Designing a minibinder against a PadR family transcriptional regulator

A tryptophan, with a tyrosine one helical turn before it and a histidine one turn after, marks the binding site on this target, a PadR family transcriptional regulator from Candidatus Bipolaricaulota.

Target sequence: MRGFTHCWLLLQLARGPAHGYELLERMAADAPGTDPGYLYRTLRGFEDEGLVRSSWDTSGSGPARRIYAITDQGWDYLRAWSVHIRRTRDQLDRFLNDYAALTHGQGGENDV

Starting minibinder, 88 residues: SEPAAVSAFVFVEDYDESVEEIEMYAELMENAAEVETNKDLKKLRKKIAKLLKKLAKLVKSGKDPDEEKETLKELRQAVYKLVASYEQ

In silico complex, binder last:
């Protein structure tokens, strides 16, 4: 499943171009323990689908490294995921409210 | 409609070559296109339906995996664009 980890990775690239190692660091907060092999396979898949593009960055003093950037199609993917995530959040909220009503006799919300 | 678009998005993300589901989503997109009042979204839904019909034929034949892969890529791009149009 390409789920939330794919979304978080592409969201980091929406903030600006980045090297793979920078993406690993940015992922630590929201997807801790992301395997580097998984990250690079995911980036390759994104590039194959046209969601990401890459090139060699030779501006540093070390060996050349690939830099990745989001494409217009990648932005469409992020927006599609934001729509899906919002709908899922609303469904989860409804479930929890209905469950609370079953277990407490008066529902979980007495909003005024 | 947004629910049909999101349902198609989940299908293409978890694509498994199910001809039955491919054909179901093709019909769903054709029906949604018929009642769509936005001209750009109507065209996009028709394009998605055509791509789904093509994909079903490719899966049934099994003879051209490269064309199936390219058709799926094109389908995904169109579905992402459709769902993105519902961003607030």
């Amino acid at each position: 499943m390409r789920g939330f980890t794919h979304c978080w990775l592409l969201l980091q690239l929406a903030r600006g171009p980045a090297h793979g190692y920078e993406l690993l660091e940015r992922m630590a907060a929201d997807a801790p323990g992301t395997d580097p092999g998984y990250l690079y396979r995911t980036l390759r898949g994104f590039e194959d689908e046209g969601l990401v593009r890459s090139s060699w960055d030779t501006s540093g003093s070390g060996p050349a490294r690939r830099i990745y950037a989001i494409t217009d199609q990648g932005w469409d993917y992020l927006r599609a995921w934001s729509v899906h995530i919002r709908r899922t959040r609303d469904q989860l909220d409804r479930f929890l409210n209905d469950y609370a009503a079953l277990t407490h006799g008066q529902g979980g919300e007495n909003d005024v | 409609s947004e629910p049909a678009a999101v349902s198609a998005f989940v299908f293409v993300e978890d694509y498994d070559e199910s001809v039955e589901e491919i054909e179901m989503y093709a019909e769903l997109m054709e029906n949604a296109a018929e009642v769509e009042t936005n001209k750009d979204l109507k065209k996009l839904r028709k394009k998605i339906a055509k791509l789904l019909k093509k994909l079903a034929k490719l899966v049934k034949s099994g003879k051209d995996p490269d064309e199936e892969k390219e058709t799926l890529k094109e389908l995904r791009q169109a579905v992402y664009k459709l769902v993105a149009s519902y961003e607030q």

The binder engages the site with two helices. Helix 1 lies against target Trp81, His84 and Arg87, while helix 4 runs from target Glu49 past Tyr77 to Val83. Each mutant is made from the running best and compared with it. All structures and binding effects here are computed, and only experiments could confirm them.

1. Glu2Asp/Val83Ala ranks far worse than the starting design, and the mutant cannot be placed reliably on the target. Binder Glu2 normally forms a salt bridge with target Arg87, and binder Val83 rests against target Ala80 and Val83. Both mutations shorten a side chain, so lost reach at either position could be responsible.

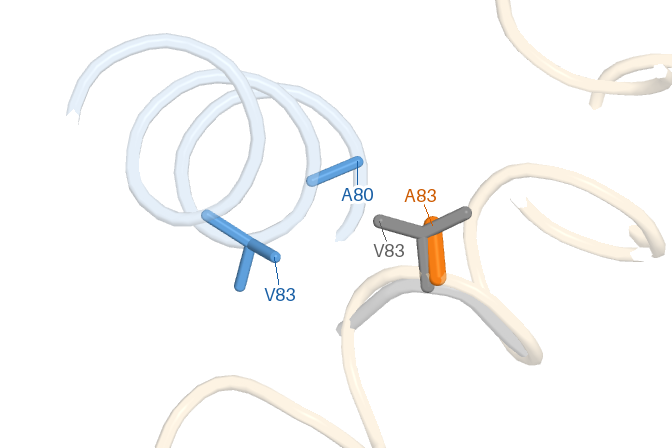
Binder Val83Ala beside target Ala80 and Val83, with the old side chain in gray, the new one in orange and target residues in blue. The close-ups each come from a single predicted structure, whose polar contacts are dashed; a bond that most other predictions lack is treated as absent in the text.

2. Phe9His/Arg76His is expected to hurt greatly. In the running best, binder Phe9 covers target Ala80, Trp81 and His84, and binder Arg76 pairs with target Glu49. The mutant has no dependable binding geometry. Histidine is more polar than phenylalanine and, unlike arginine, usually neutral, so it may serve neither role.

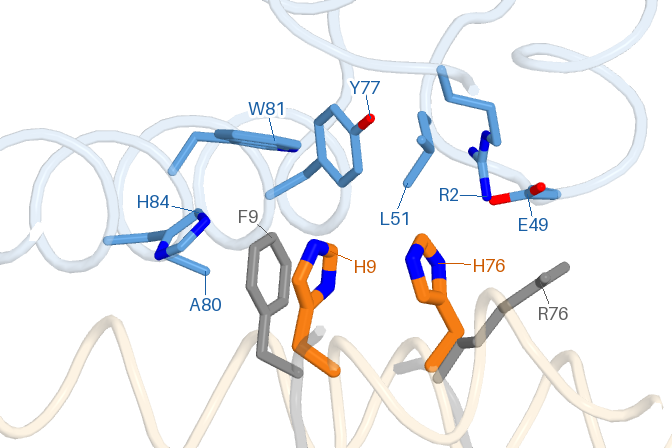
Phe9His/Arg76His laid onto the earlier pose, near target Glu49, Ala80, Trp81 and His84.

3. Ala84Glu is predicted to bind much more weakly, and no convincing complex emerges. Binder Ala84 fits closely against target Asp76 and Arg79. Glutamate probably crowds this spot while bringing a negative charge beside the aspartate.

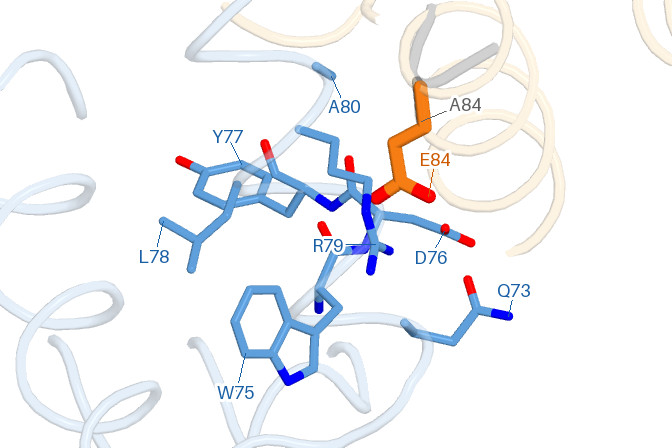
Ala84Glu superimposed on the earlier pose, with target Asp76, Arg79 and Ala80.

4. Val6Trp/Lys73Ala is expected to reduce affinity sharply, leaving the binder's placement uncertain. Binder Val6 nestles against target His84 and Arg87, where an indole ring may be too large. Alanine also cannot make the hydrogen bond from binder Lys73 to the backbone of target Asp48. The two effects cannot be separated.

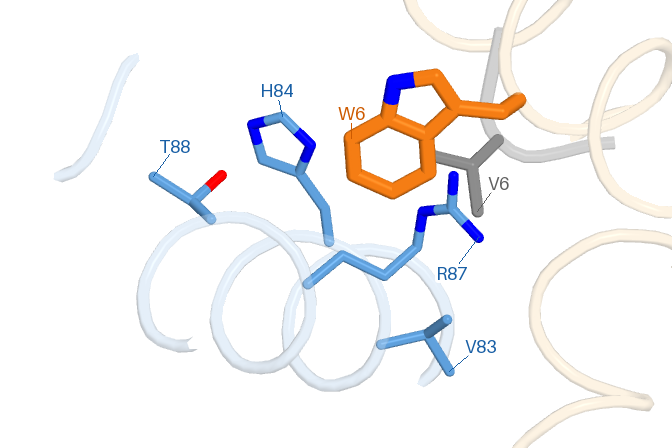
Val6Trp next to target His84 and Arg87.

5. Asp14Asn/Glu21Gln ranks better and becomes the running best. Binder Asp14, in helix 1, only grazes target Met1, and asparagine makes no lasting contact. Position 21, in helix 2, has no stable target partner before or after. The pair removes two negative charges, but the contacts do not explain the gain.

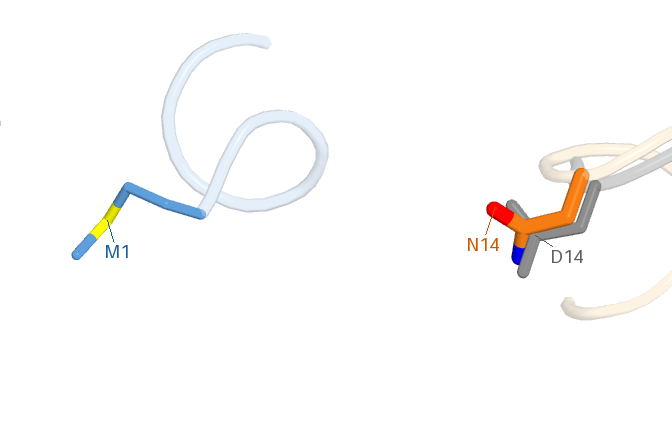
Asp14Asn shown with target Met1.

6. Pro65Gly/Glu87Asp ranks about the same and is not kept. Binder position 65, in helix 4, engages the target in neither form. In the binder's terminal loop, Asp87 still leans on target Arg79, but its salt bridge moves from that arginine to target Arg86, plausibly an even trade.

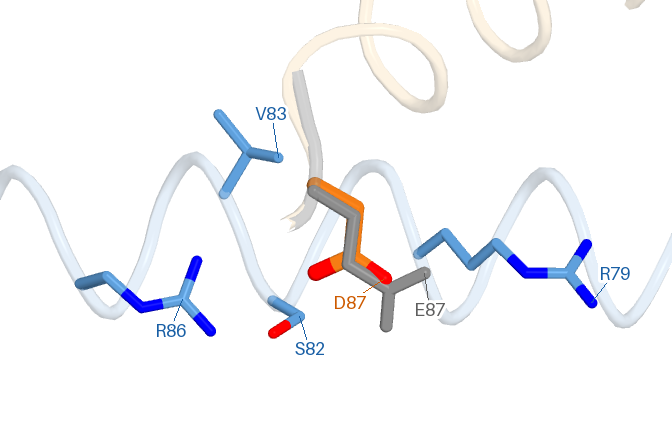
Glu87Asp near target Arg79 and Arg86.

7. With Lys73Leu/Ala84Val, the binder is predicted to bind far more weakly. Leucine still touches target Glu49 but gives up the hydrogen bond to the Asp48 backbone. Valine adds contact with target Ala80, as does binder Tyr80, yet Tyr80 leaves target Leu51 and binder Tyr86 leaves target Val83. The extra bulk may shift helix 4, although neither mutation is tested alone.

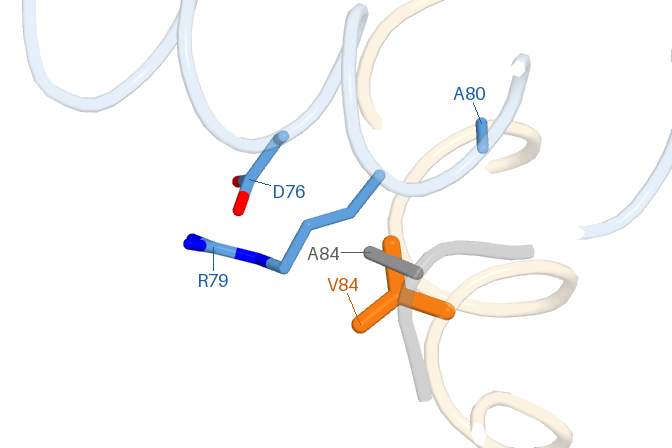
Ala84Val among target Asp76, Arg79 and Ala80.

8. Pro3Glu/Glu13Val is expected to enhance affinity, and both helix 1 mutations are carried forward. Glu3 only brushes target Arg87, on which the proline rested. Val13 gives up the glutamate's hydrogen bond to target Tyr77 and lightly touches target Trp81. Meanwhile, binder Glu2 regains the salt bridge to target Arg87 seen in the starting design, and binder Tyr80 settles against target Glu49. The benefit may therefore be indirect, arising from how the binder sits.

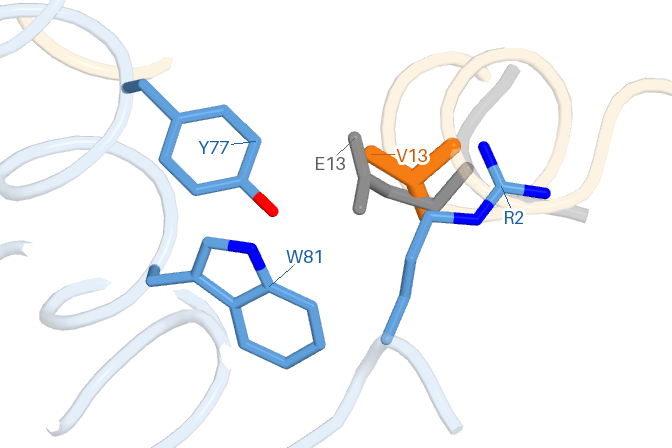
Glu13Val with target Arg2, Tyr77 and Trp81.

9. Ala84Val/Glu87Arg ranks worse, and the binder adopts a different pose. Reversing the charge at position 87 replaces the salt bridge to target Arg79 with one to target Asp76, while Val84 loses the alanine's steady contact with both. The new ion pair apparently does not make up for the rearrangement.

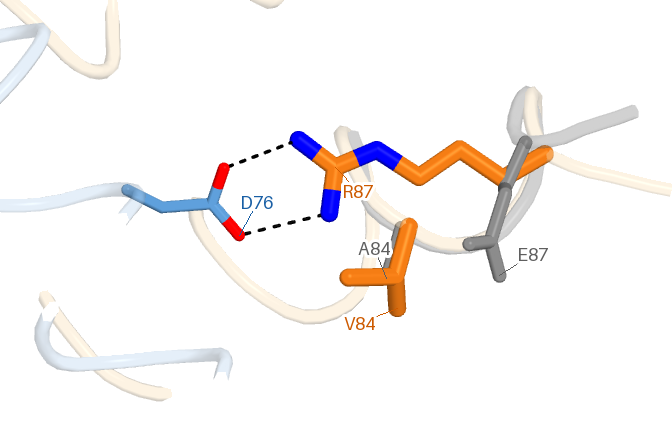
Ala84Val/Glu87Arg and target Asp76, with the old binder laid onto the new pose.

10. Ala84Val/Glu87Ile is expected to reduce affinity greatly. Val84 stays against target Asp76 and Arg79, and Ile87 touches target Arg79 and Val83 but cannot form a salt bridge. Binder Lys73, Tyr80 and Tyr86 lose their respective contacts with target Asp48, Leu51 and Val83. Similar losses in mutant 7 suggest, without proving, that the shared valine disturbs helix 4.

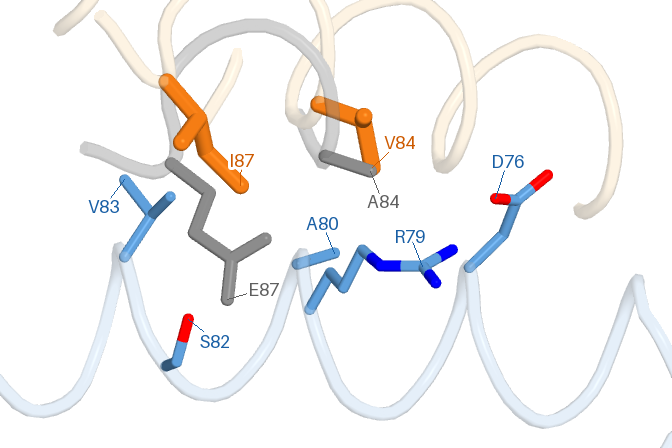
Ala84Val/Glu87Ile alongside target Asp76, Arg79 and Val83.

11. Asn14Trp/Glu87Gln ranks far worse and yields no trustworthy complex. Binder Asn14 only skims target Arg2, and there may be no room for tryptophan at this edge. Glutamine at position 87 removes the charge that pairs with target Arg79. Either change could contribute.

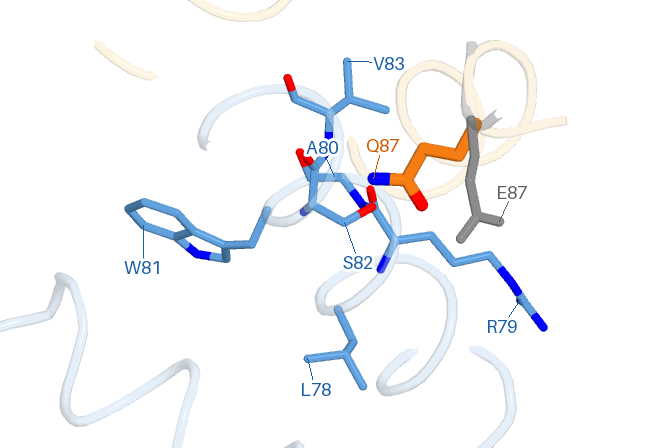
Glu87Gln overlaid on the earlier pose, near target Arg79, Ser82 and Val83.

12. Glu3Asp leaves predicted affinity essentially unchanged, so the running best keeps Glu3. Aspartate forms a salt bridge with target Arg87, but binder Glu2 no longer rests on target Val83, nor binder Tyr80 on target Glu49. The gain and losses appear to cancel.

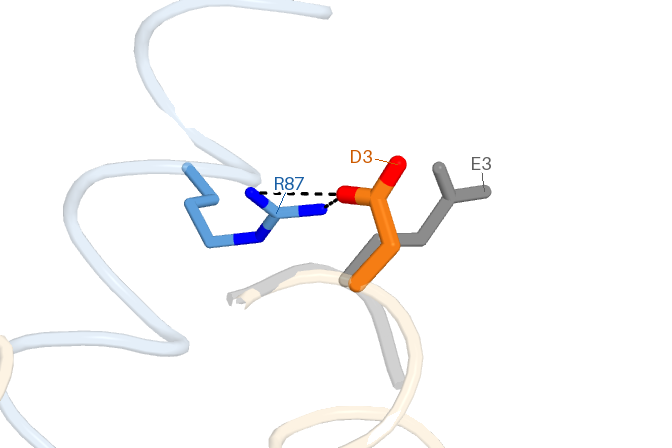
Glu3Asp beside target Arg87.

13. Tyr80Glu is expected to hurt severely, and the mutant finds no well-defined placement. Binder Tyr80, in helix 4, sits among target Glu49, Leu51, Asp76 and Tyr77 and hydrogen bonds to Glu49. Glutamate removes the ring and probably suffers repulsion from the two acidic neighbors.

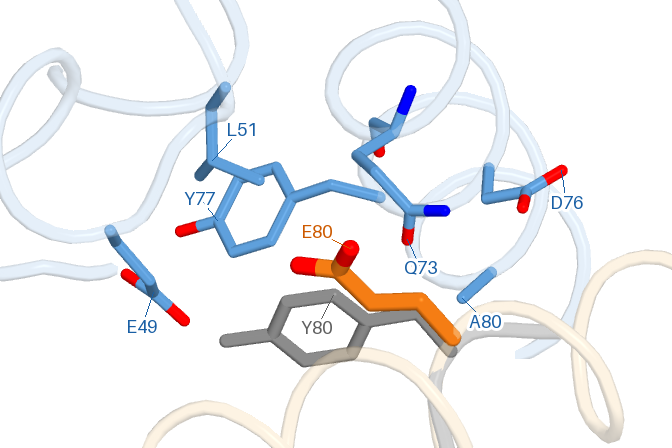
Tyr80Glu laid onto the earlier pose, among target Glu49, Leu51, Asp76 and Tyr77.

14. Tyr80Arg is predicted to bind much more weakly, with no reliable pose. A positive charge should complement target Glu49 and Asp76, so charge alone seems insufficient here. Flexible arginine probably cannot reproduce the fit of the tyrosine ring against target Leu51 and Tyr77.

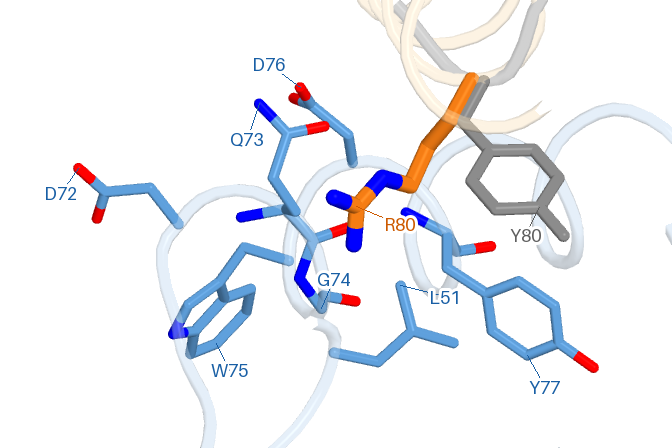
Tyr80Arg superimposed on the earlier pose, near target Leu51, Gln73, Asp76 and Tyr77.

15. Tyr80His ranks far worse, and its position on the target is unresolved. Histidine keeps an aromatic ring, but a smaller, more polar one that may not reach target Glu49. Together, the three replacements suggest that this pocket favors tyrosine's combination of ring size and hydroxyl.

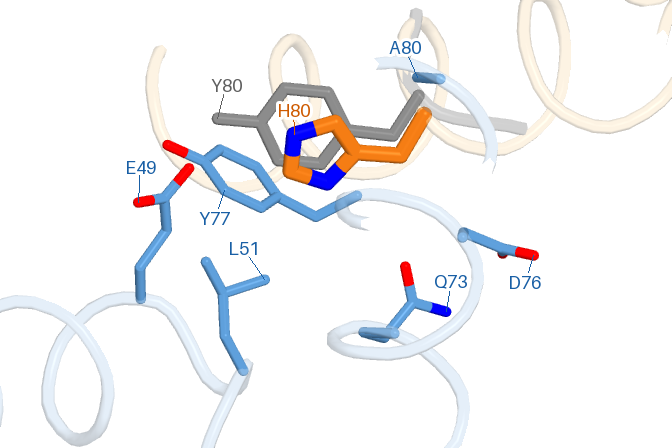
Tyr80His overlaid on the earlier pose, with target Glu49, Leu51 and Tyr77.

16. For Glu3Tyr/Val13Tyr, a large reduction in affinity is expected. The original binder residues make only glancing contact with target Arg87 and Trp81, respectively, and the mutant gives no credible complex. Large rings at these positions may prevent helix 1 from seating, though the share of each is unknown.

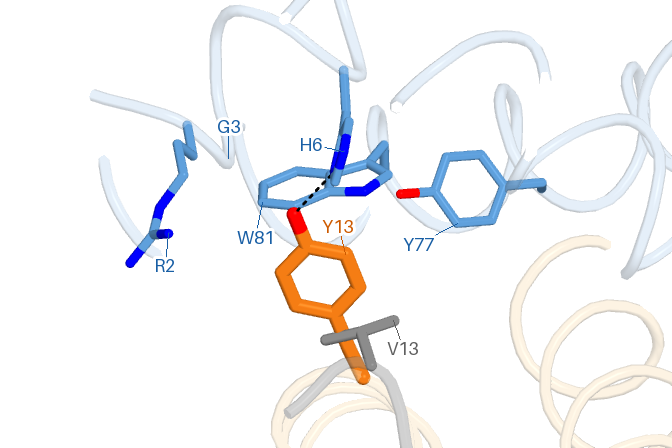
Val13Tyr near target Arg2, His6, Tyr77 and Trp81.

17. Glu87Ala ranks level with the running best and is not adopted. Alanine still touches target Arg79 without the salt bridge, so that ion pair appears dispensable. Its loss alone is thus unlikely to explain mutants 9, 10 and 11, which casts more suspicion on Ala84Val and Asn14Trp.

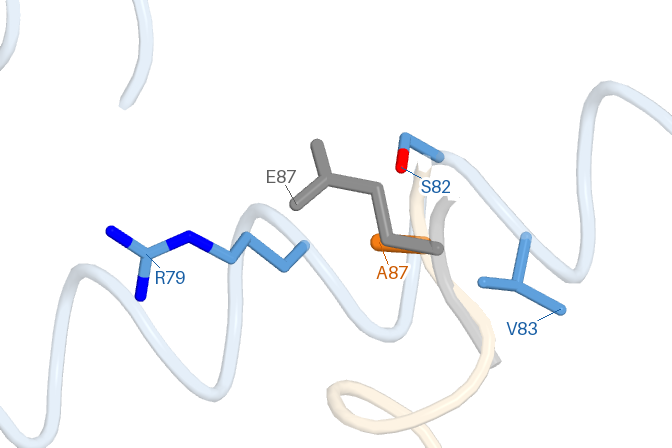
Glu87Ala beside target Arg79, Ser82 and Val83.

18. Gln77Trp is predicted to bind more tightly and is kept. In binder helix 4, tryptophan preserves the glutamine's contact with target Gln73 and adds a hydrogen bond to the backbone of target Glu49. Glutamine makes such a bond in the starting design but not in this mutant's parent, and the rigid indole may hold it more steadily. That apparently outweighs losing the hydrogen bond from binder Lys73 to target Asp48 and the contact of binder Ala84 with target Asp76.

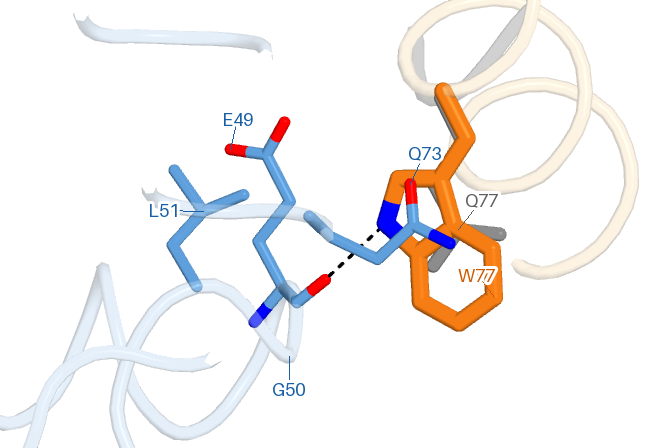
Gln77Trp with target Glu49, Gly50, Leu51 and Gln73.

The best design overall is mutant 18, which carries Pro3Glu/Glu13Val/Asp14Asn/Glu21Gln/Gln77Trp. It ranks far better than the starting design, and its interface is predicted with confidence.

Final sequence: SEEAAVSAFVFVVNYDESVEQIEMYAELMENAAEVETNKDLKKLRKKIAKLLKKLAKLVKSGKDPDEEKETLKELRWAVYKLVASYEQ

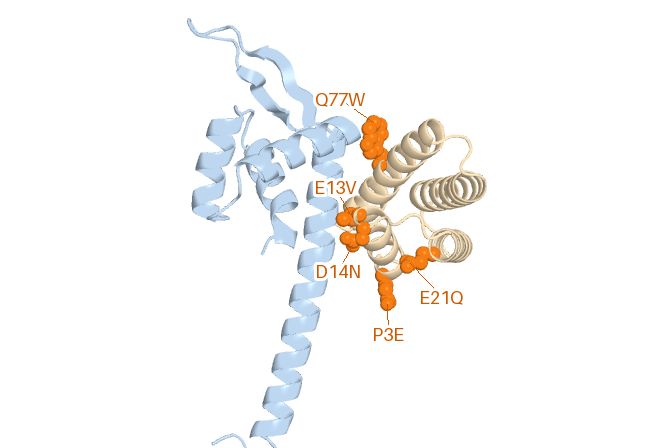
The final complex, with the target in pale blue, the binder in pale orange and side chains that differ from the start as orange spheres.

The predictions favor a binder with tyrosine at position 80, filling the pocket formed by target Glu49, Leu51, Asp76 and Tyr77. They also favor tryptophan at binder position 77, bonded to the target's Glu49 backbone, and a small alanine at 84 against target Arg79. Nonpolar binder residues Val6, Phe9, Val10 and Val83, together with Tyr86, cover the target helix around Ala80, Trp81, Val83 and His84. On either side, binder Glu2 pairs with target Arg86 and Arg87, and binder Arg76 with target Glu49. Support for these nonpolar and charged positions is less direct, since none is mutated alone.

Binder position 87 tolerates glutamate, aspartate or alanine, and position 3 accepts either acidic residue. The predictions argue against glutamate, arginine or histidine at 80, against enlarging Ala84 and, more tentatively, against adding large aromatic side chains along helix 1.